Scientist: The target is the UPF0235 protein SMC1_03020, a bacterial protein, and its sequence is: MRISVRVIPGSSRSDVEPGDPWRVHVHARPAEGKANEELLQILSRHFGVARSAVRILRGHASRSKTVEIGLEDTAMAEDTR
The binder is a nanobody, numbered sequentially along the chain shown, and it starts as: DVQLVESGGGLVHPGGSLRLSCAASGRTSGIFLMGWFRQAPGKDREFVAAIFLEGGLTYYADSVQGRFTISRDNDKNSVYLQMNSLKPEDTAVYYCAARWRGPNLPGGPGRLYWGRGTQVTVSS

This is the structural model for those sequences.
Amino acid sequence: MRISVRVIPGSSRSDVEPGDPWRVHVHARPAEGKANEELLQILSRHFGVARSAVRILRGHASRSKTVEIGLEDTAMAEDTR
Amino acid sequence: DVQLVESGGGLVHPGGSLRLSCAASGRTSGIFLMGWFRQAPGKDREFVAAIFLEGGLTYYADSVQGRFTISRDNDKNSVYLQMNSLKPEDTAVYYCAARWRGPNLPGGPGRLYWGRGTQVTVSS
Repeated sequence: MRISVRVIPGSSRSDVEPGDPWRVHVHARPAEGKANEELLQILSRHFGVARSAVRILRGHASRSKTVEIGLEDTAMAEDTR
Repeated sequence: DVQLVESGGGLVHPGGSLRLSCAASGRTSGIFLMGWFRQAPGKDREFVAAIFLEGGLTYYADSVQGRFTISRDNDKNSVYLQMNSLKPEDTAVYYCAARWRGPNLPGGPGRLYWGRGTQVTVSS
């Protein structure tokens, strides 16, 4: 699953606002270079998937990103087949 | 504690249509996202479509965008996949999936539930 994301840096809280685009508030400031990792941690927790199931496809250096969510991955996945 | 039951699969000619249904039962109040995956013989399971149960946001794989429509019926705890303009490449077992999150474990991983699957075959 691919979502469009707008990163809002320098926030006092981590927050996820679903939409088109998703608005994701991160603590990291733009100059710190940690915003991408924080974004991916926030999204993996929100969807309940492993961190490796969330990756940036486009916009690594931009506040506007395309992110892929591997919805069939989880830390506690159950496969009924 | 969540059961998913798919229905509506079958055999259709290319260009035809099918509507898949998935009914959820059990502890459904924790489900926040439902969707469809498919698996063709010899291939990995792939994402098809998903819908957020609150707010109704929808997402589609590129290969089905504009041909498939996911929808929900909250009264029946059900989601539907309307499949139009079907192609032989759409032939697969279609699985319903639901993501559930527990209210008492902040930051814990969510649970993923799968249905048994329903066969869709697009052939002359």
Both the complexes and the effects on binding come from computation, by scoring interfaces that a model generated, and none of it is measured. The first variant is F32L + A50G + F52W. In the starting design, F32 in CDR1 rests on the target's F47. In CDR2, A50 only grazes M1 and L71, while F52 sits against W22 and F47. What happens?

Colleague: It is expected to be a weaker binder, so the starting design remains the baseline. The model doesn't settle on a reliable placement, so the new contacts can't be read. Possibly the changes in side-chain size at three neighboring positions upset the fit, but nothing here separates them.

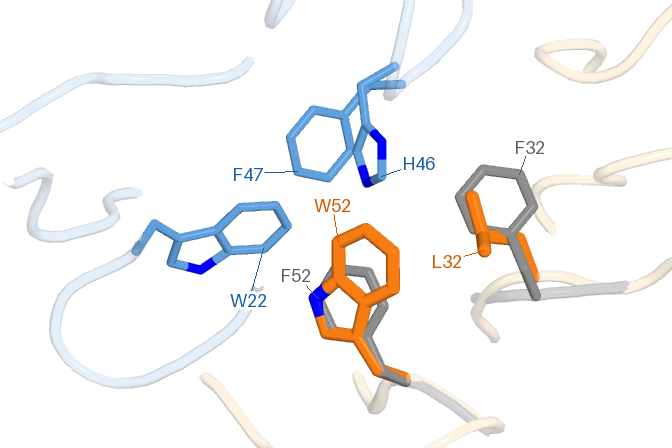
Close-up of F52W and F32L laid onto the earlier design's pose, with the old side chains gray, the new ones orange and the target's W22, H46 and F47 blue. Only one of the repeated predictions is pictured each time, with dashes for its possible hydrogen bonds; the text counts only contacts that most of the models share.

Scientist: Next is F52L alone. The phenylalanine lies against the target's W22 and F47.

Colleague: This one comes out ahead in the prediction and becomes the baseline. L52 keeps W22 but gives up F47, and the binder's L33 loses its own contact with F47 as well. A smaller, aliphatic side chain may simply fit better here, though the contact list alone, being shorter, doesn't explain the gain.

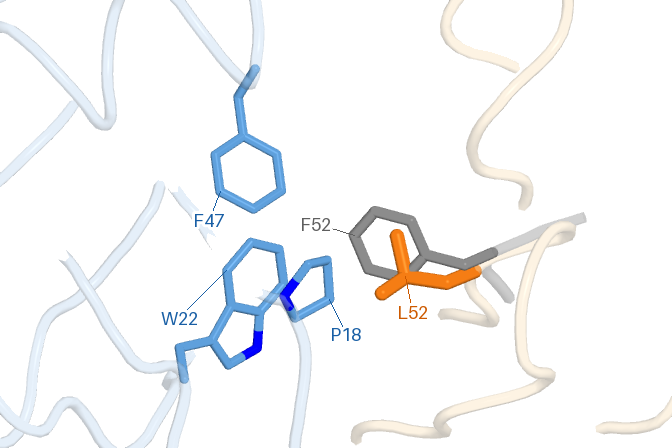
Close-up of F52L with the target's P18, W22 and F47.

Scientist: On that baseline, take A50V + Y59K + G110Y. A50 grazes M1 and L71. Y59, also in CDR2, lies against M1 and I3 and hydrogen-bonds to W22. G110 in CDR3 lightly touches G48 and T74.

Colleague: The modelled interaction gets much weaker, and the baseline stays. No dependable arrangement emerges for the three new residues. One likely contributor is Y59K, which swaps an aromatic ring for a charged, flexible chain beside the nonpolar M1 and I3, but the other two replacements could matter just as much.

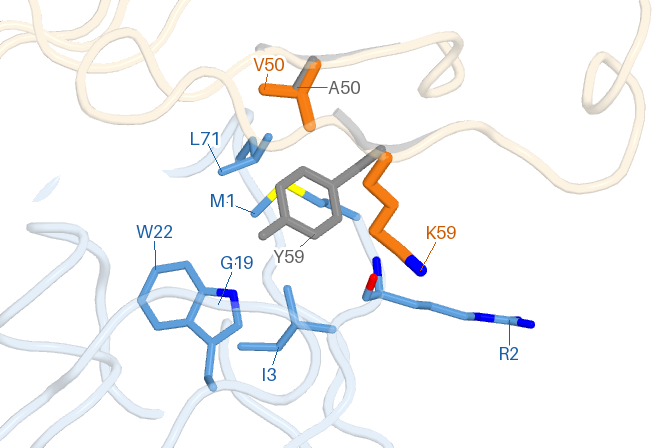
Close-up of Y59K and A50V laid onto the earlier design's pose, with the target's M1, R2, I3, G19, W22 and L71.

Scientist: What about L57I by itself? L57, in CDR2, touches P18 and G19.

Colleague: It falls behind the baseline in the prediction and is not kept. I57 holds on to G19 only, while the binder's L52 picks up P18. The contacts nearly balance, so they don't account for the drop; the different branching of isoleucine is a possible cause.

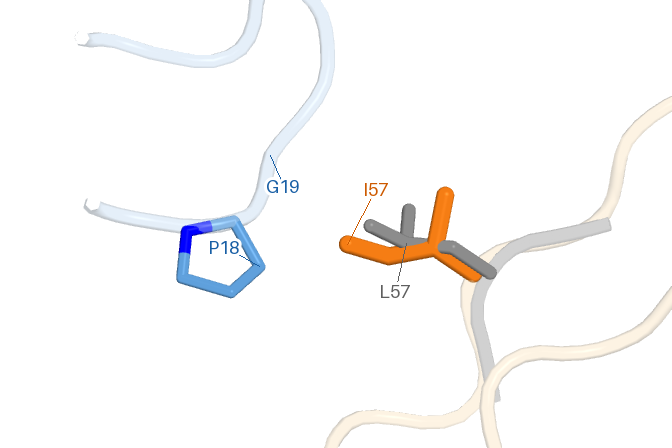
Close-up of L57I with the target's P18 and G19.

Scientist: Then W100R + L112Q, both in CDR3. W100 has no lasting contact with the target, and L112 sits against E72.

Colleague: A weaker binder is expected, so both are dropped. R100 still finds nothing steady to touch. Q112 moves from E72 to L71, and the binder's L57 loses P18. Putting a polar glutamine where leucine was may cost some nonpolar contact, but the pair can't be split.

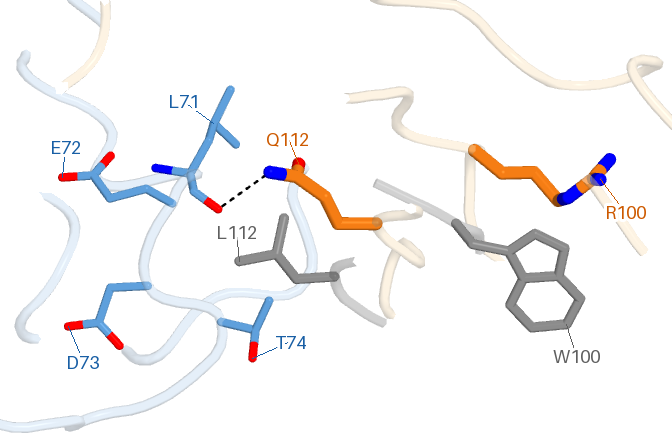
Close-up of L112Q and W100R with the target's L71, E72, D73 and T74.

Scientist: Now L57I + R99Y + L112Q. L57 touches P18 and G19, and L112 touches E72. The side chain of R99, in CDR3, hydrogen-bonds to the backbone of F47, G48, L71 and D73.

Colleague: The prediction puts this far ahead, and all three replacements are carried forward. The whole pose shifts. I57 now meets G19 and D20, Y99 both lies against L71 and hydrogen-bonds to its backbone, and Q112 bonds to the backbone of G48 and touches T74. Elsewhere, the binder's F32 gains H46, L52 gains P18, and the backbone of G107 bonds to R45, while R101 loses its bond to the backbone of H46. Tyrosine can offer a ring and a hydroxyl together, which may help, but the credit belongs to the set.

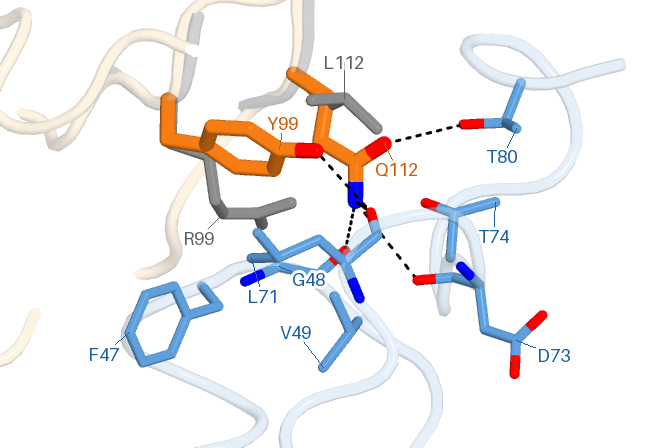
Close-up of L112Q and R99Y, with the old binder laid onto the new pose and the target's F47, G48, V49, L71, D73, T74 and T80.

Scientist: With those in place, consider Y59F + Y99F. Y59 lies against M1 and I3 and bonds to W22; Y99 has the ring contact and the hydrogen bond at L71.

Colleague: The modelled interaction weakens, and the tyrosines stay. Both new rings keep their packing, F59 on M1, I3 and W22 and F99 on L71, but both hydrogen bonds vanish, and the binder's L33 lets go of L71. The missing hydroxyls are the plainest explanation, without showing which one matters more.

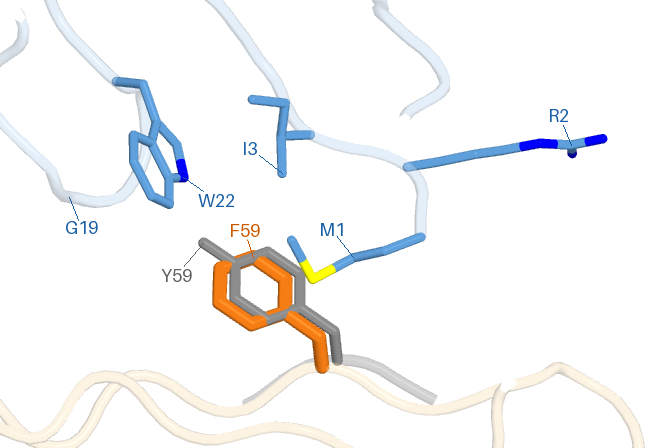
Close-up of Y59F with the target's M1, R2, I3, G19 and W22.

Scientist: And L33I? L33, in CDR1, is in contact with M1 and L71.

Colleague: Much weaker, according to the prediction, and the baseline is unchanged. I33 turns up against W22 and F47 instead of M1 and L71. The two residues match in size and polarity, so the difference in branching probably matters, and this single replacement isolates it.

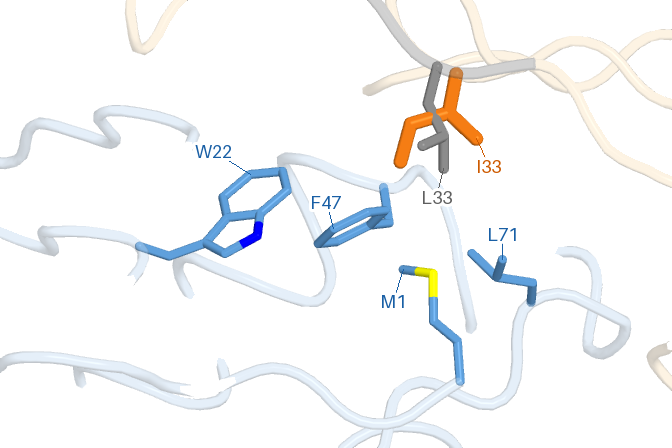
Close-up of L33I with the target's M1, W22, F47 and L71.

Scientist: Next, W100R + P109I in CDR3. W100 has no steady partner on the target, and P109 sits against R45.

Colleague: This pair comes out ahead, and both replacements join the baseline. Oddly, the contacts get thinner: R100 still has no lasting one, I109 only brushes R45 and G48, and the backbone bond from G107 to R45 is gone. Nothing in the interface explains the gain, and the two can't be told apart.

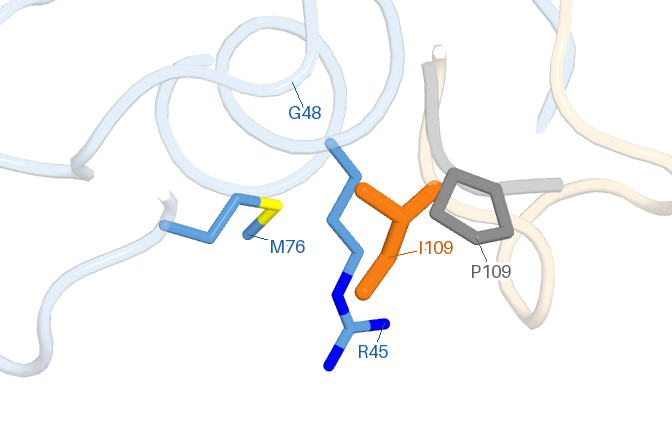
Close-up of P109I with the target's R45, G48 and M76.

Scientist: Y59D goes back to the tyrosine that touches M1 and I3 and bonds to W22.

Colleague: It is expected to be a far weaker binder, so Y59 remains. The model gives no trustworthy placement. A short, negatively charged side chain is a poor substitute for a ring next to M1 and I3, which is the likely reason.

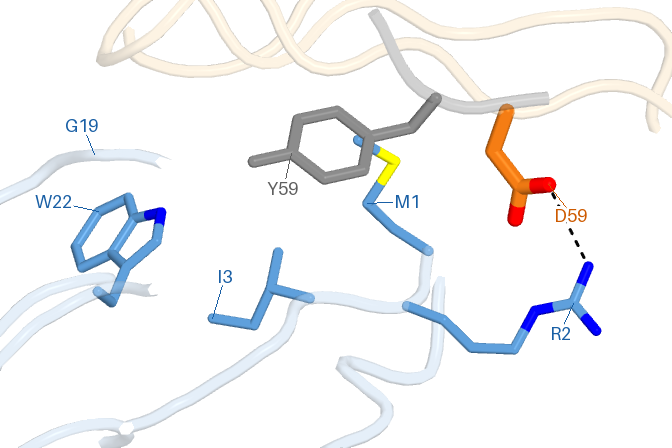
Close-up of Y59D with the target's M1, R2, I3, G19 and W22.

Scientist: What of L52E + P106L? L52 now touches P18, G19 and W22, and P106 in CDR3 just reaches S14.

Colleague: The predicted interaction drops sharply, and neither is adopted. Again the modelled complex is too uncertain to read. The glutamate is the more obvious suspect, since it places a charge against the nonpolar faces of P18 and W22, though P106L was not tried separately.

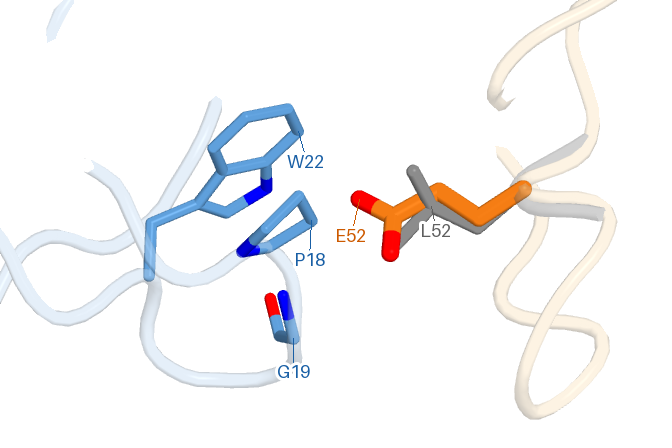
Close-up of L52E laid onto the earlier design's pose, with the target's P18, G19 and W22.

Scientist: Now I57S + Y99L + I109L. I57 touches G19 and D20, Y99 packs against and bonds to L71, and I109 brushes R45 and G48.

Colleague: It lands far behind in the prediction, leaving the baseline alone. S57 hardly reaches G19 and D20, L99 moves to the target's F47, and L109 settles on R45. Y59 does gain a bond to the backbone of G19, but the binder's F32 loses the target's F47, and the binder's L33 and F47 both lose L71. Leucine at 99 has no hydroxyl to keep the old bond, which may be part of the trouble.

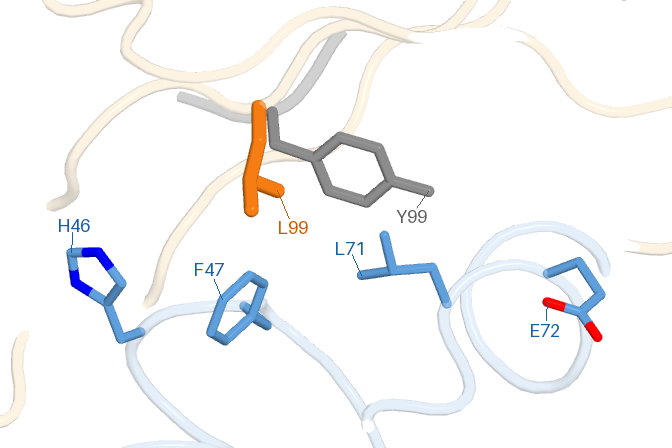
Close-up of Y99L with the target's H46, F47, L71 and E72.

Scientist: F32H + I57N is another pair. F32 sits among W22, H46 and F47, and I57 touches G19 and D20.

Colleague: A much weaker binder is predicted, and the baseline holds. H32 hydrogen-bonds to H46 and touches it, but W22 and F47 are lost; N57 only skims G19 and D20. Y59 gains a bond to the backbone of G19, while the binder's L33 and F47 lose L71. More polar side chains probably give up nonpolar contact that the new bonds don't repay.

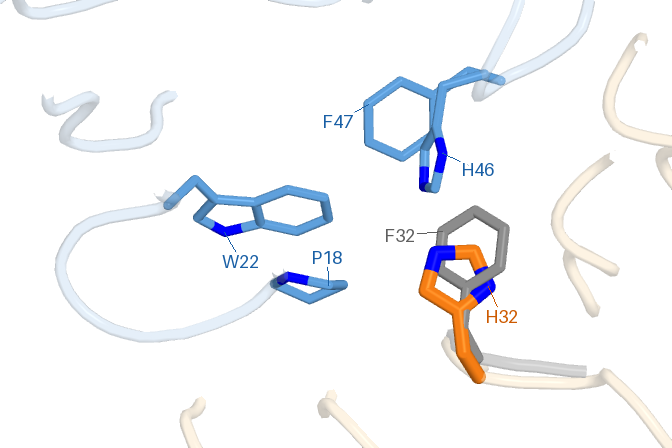
Close-up of F32H with the target's P18, W22, H46 and F47.

Scientist: Then A50L + L52F. A50 grazes M1, and L52 touches P18, G19 and W22.

Colleague: The modelled interaction becomes far weaker, so A50 and L52 stay. The new side chains have no reliable placement. Both replacements add bulk, and crowding is a reasonable guess.

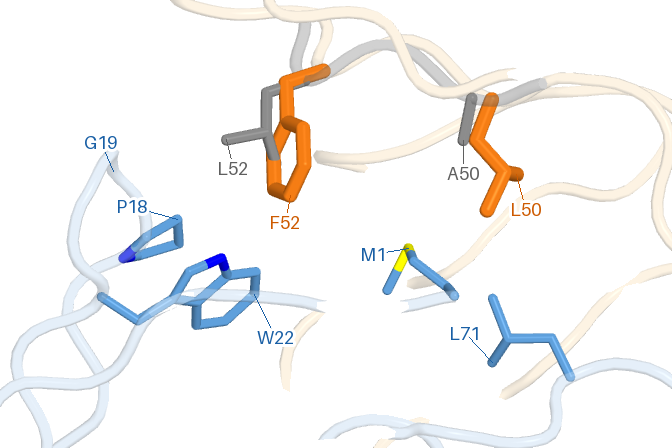
Close-up of L52F and A50L with the target's M1, P18, G19, W22 and L71.

Scientist: G110S is a small change. The backbone of G110 hydrogen-bonds with the backbone of R45.

Colleague: Small, yet the prediction places it behind, and the glycine is kept. S110 retains that bond, adds one from its side chain to the backbone of H46, and touches F47, which the binder's L33 also gains. In exchange, F32 loses W22, L33 loses M1 and L52 loses G19. Perhaps even a small side chain here disturbs contacts elsewhere.

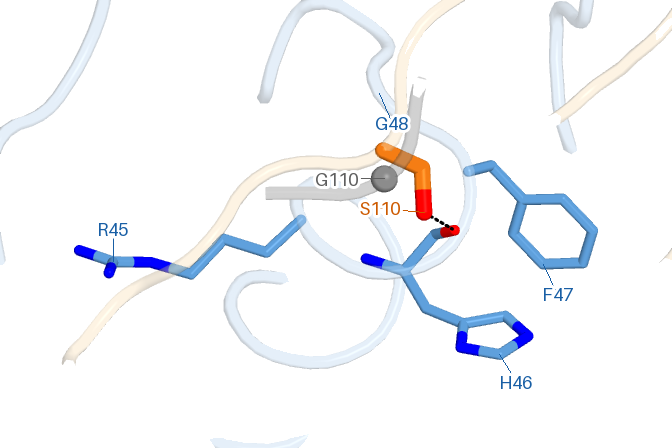
Close-up of G110S with the target's R45, H46, F47 and G48.

Scientist: How does F32V + Y59I do? F32 contacts W22, H46 and F47; Y59 contacts M1 and I3 and bonds to W22.

Colleague: Far weaker in the prediction, with no change to the baseline. The model doesn't converge on a usable complex. Two aromatic rings and a hydroxyl disappear at once, a likely cause, though the shares are unknown.

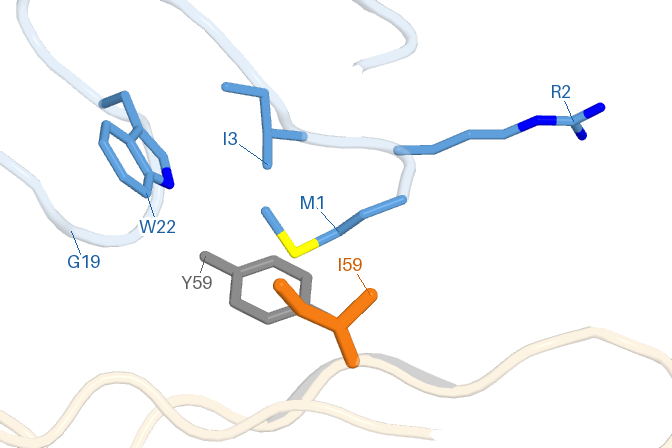
Close-up of Y59I laid onto the earlier design's pose, with the target's M1, R2, I3, G19 and W22.

Scientist: And I109L alone, where I109 brushes R45 and G48?

Colleague: The prediction can't separate it from the baseline, which therefore stands. L109 sits more firmly on R45, and the backbone of G107 regains its bond to R45, but L52 loses G19. These changes may offset one another.

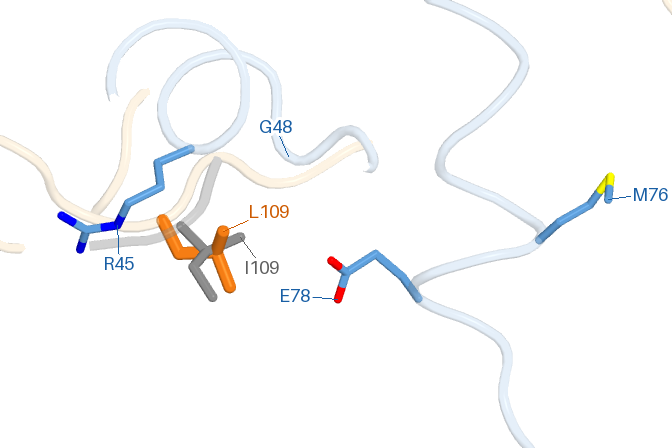
Close-up of I109L with the target's R45, G48, M76 and E78.

Scientist: Consider A50I + I57R + Q112A. A50 grazes M1, I57 touches G19 and D20, and the side chain of Q112 bonds to the backbone of F47, G48 and D73.

Colleague: It is expected to bind far more weakly, and none of the three is kept. No firm placement comes out of the model. Alanine can't make the hydrogen bonds of glutamine's side chain, which may contribute, but the bulkier residue at 50 and the charged one at 57 are equally open to blame.

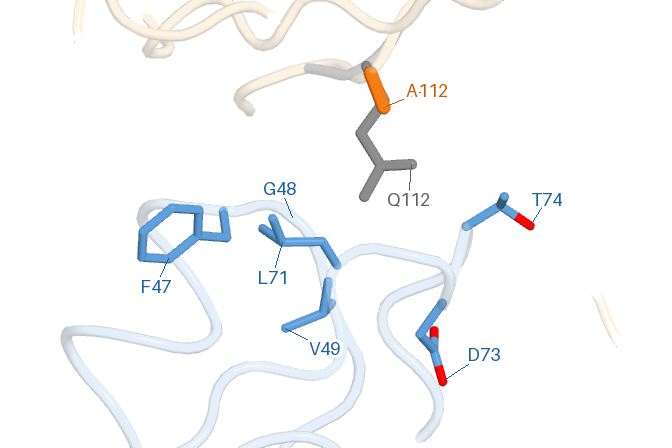
Close-up of Q112A laid onto the earlier design's pose, with the target's F47, G48, V49, L71, D73 and T74.

Scientist: So which design is best overall?

Colleague: The one carrying F52L, L57I, R99Y, W100R, P109I and L112Q, predicted to bind far more strongly than the start. Its sequence is: DVQLVESGGGLVHPGGSLRLSCAASGRTSGIFLMGWFRQAPGKDREFVAAILLEGGITYYADSVQGRFTISRDNDKNSVYLQMNSLKPEDTAVYYCAAYRRGPNLPGGIGRQYWGRGTQVTVSS

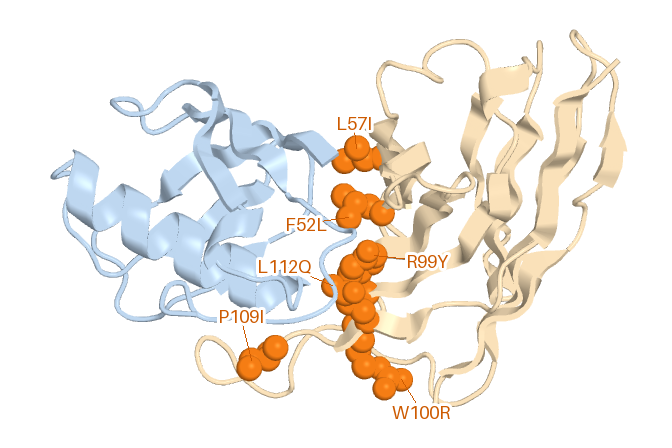
The whole final complex, with the target pale blue, the binder pale orange and the side chains that differ from the start shown as orange spheres.

Scientist: What does this target want from a binder?

Colleague: The predictions favor a mostly nonpolar surface with a few well-placed hydrogen bonds. Y59 should keep both its ring, against M1 and I3, and its hydroxyl: aspartate alone is far worse, and lysine, phenylalanine and isoleucine all fall behind in combinations. Leucine suits 33, beside M1 and L71, where even isoleucine is much weaker. Leucine also suits 52, against P18, G19 and W22; it beats phenylalanine directly, and the variants with tryptophan or glutamate there do poorly.

F32 looks best left aromatic, near W22, H46 and F47, though its replacements were never tried alone. Position 50 seems to want alanine, with the same caution. At 57, isoleucine works in the final setting, but leucine was better earlier, so the neighbors matter; serine, asparagine and arginine appear only in losing combinations.

In CDR3, Y99 on L71 and Q112 on the backbone of F47, G48 and D73 belong to the set with the large gain, so their separate worth is unproven. Keep G110 bare, as serine weakens the prediction. Position 109 accepts isoleucine or leucine equally, and 100 makes no steady contact. Above all, avoid charge at 52 and 59, and added bulk around 50 and 52.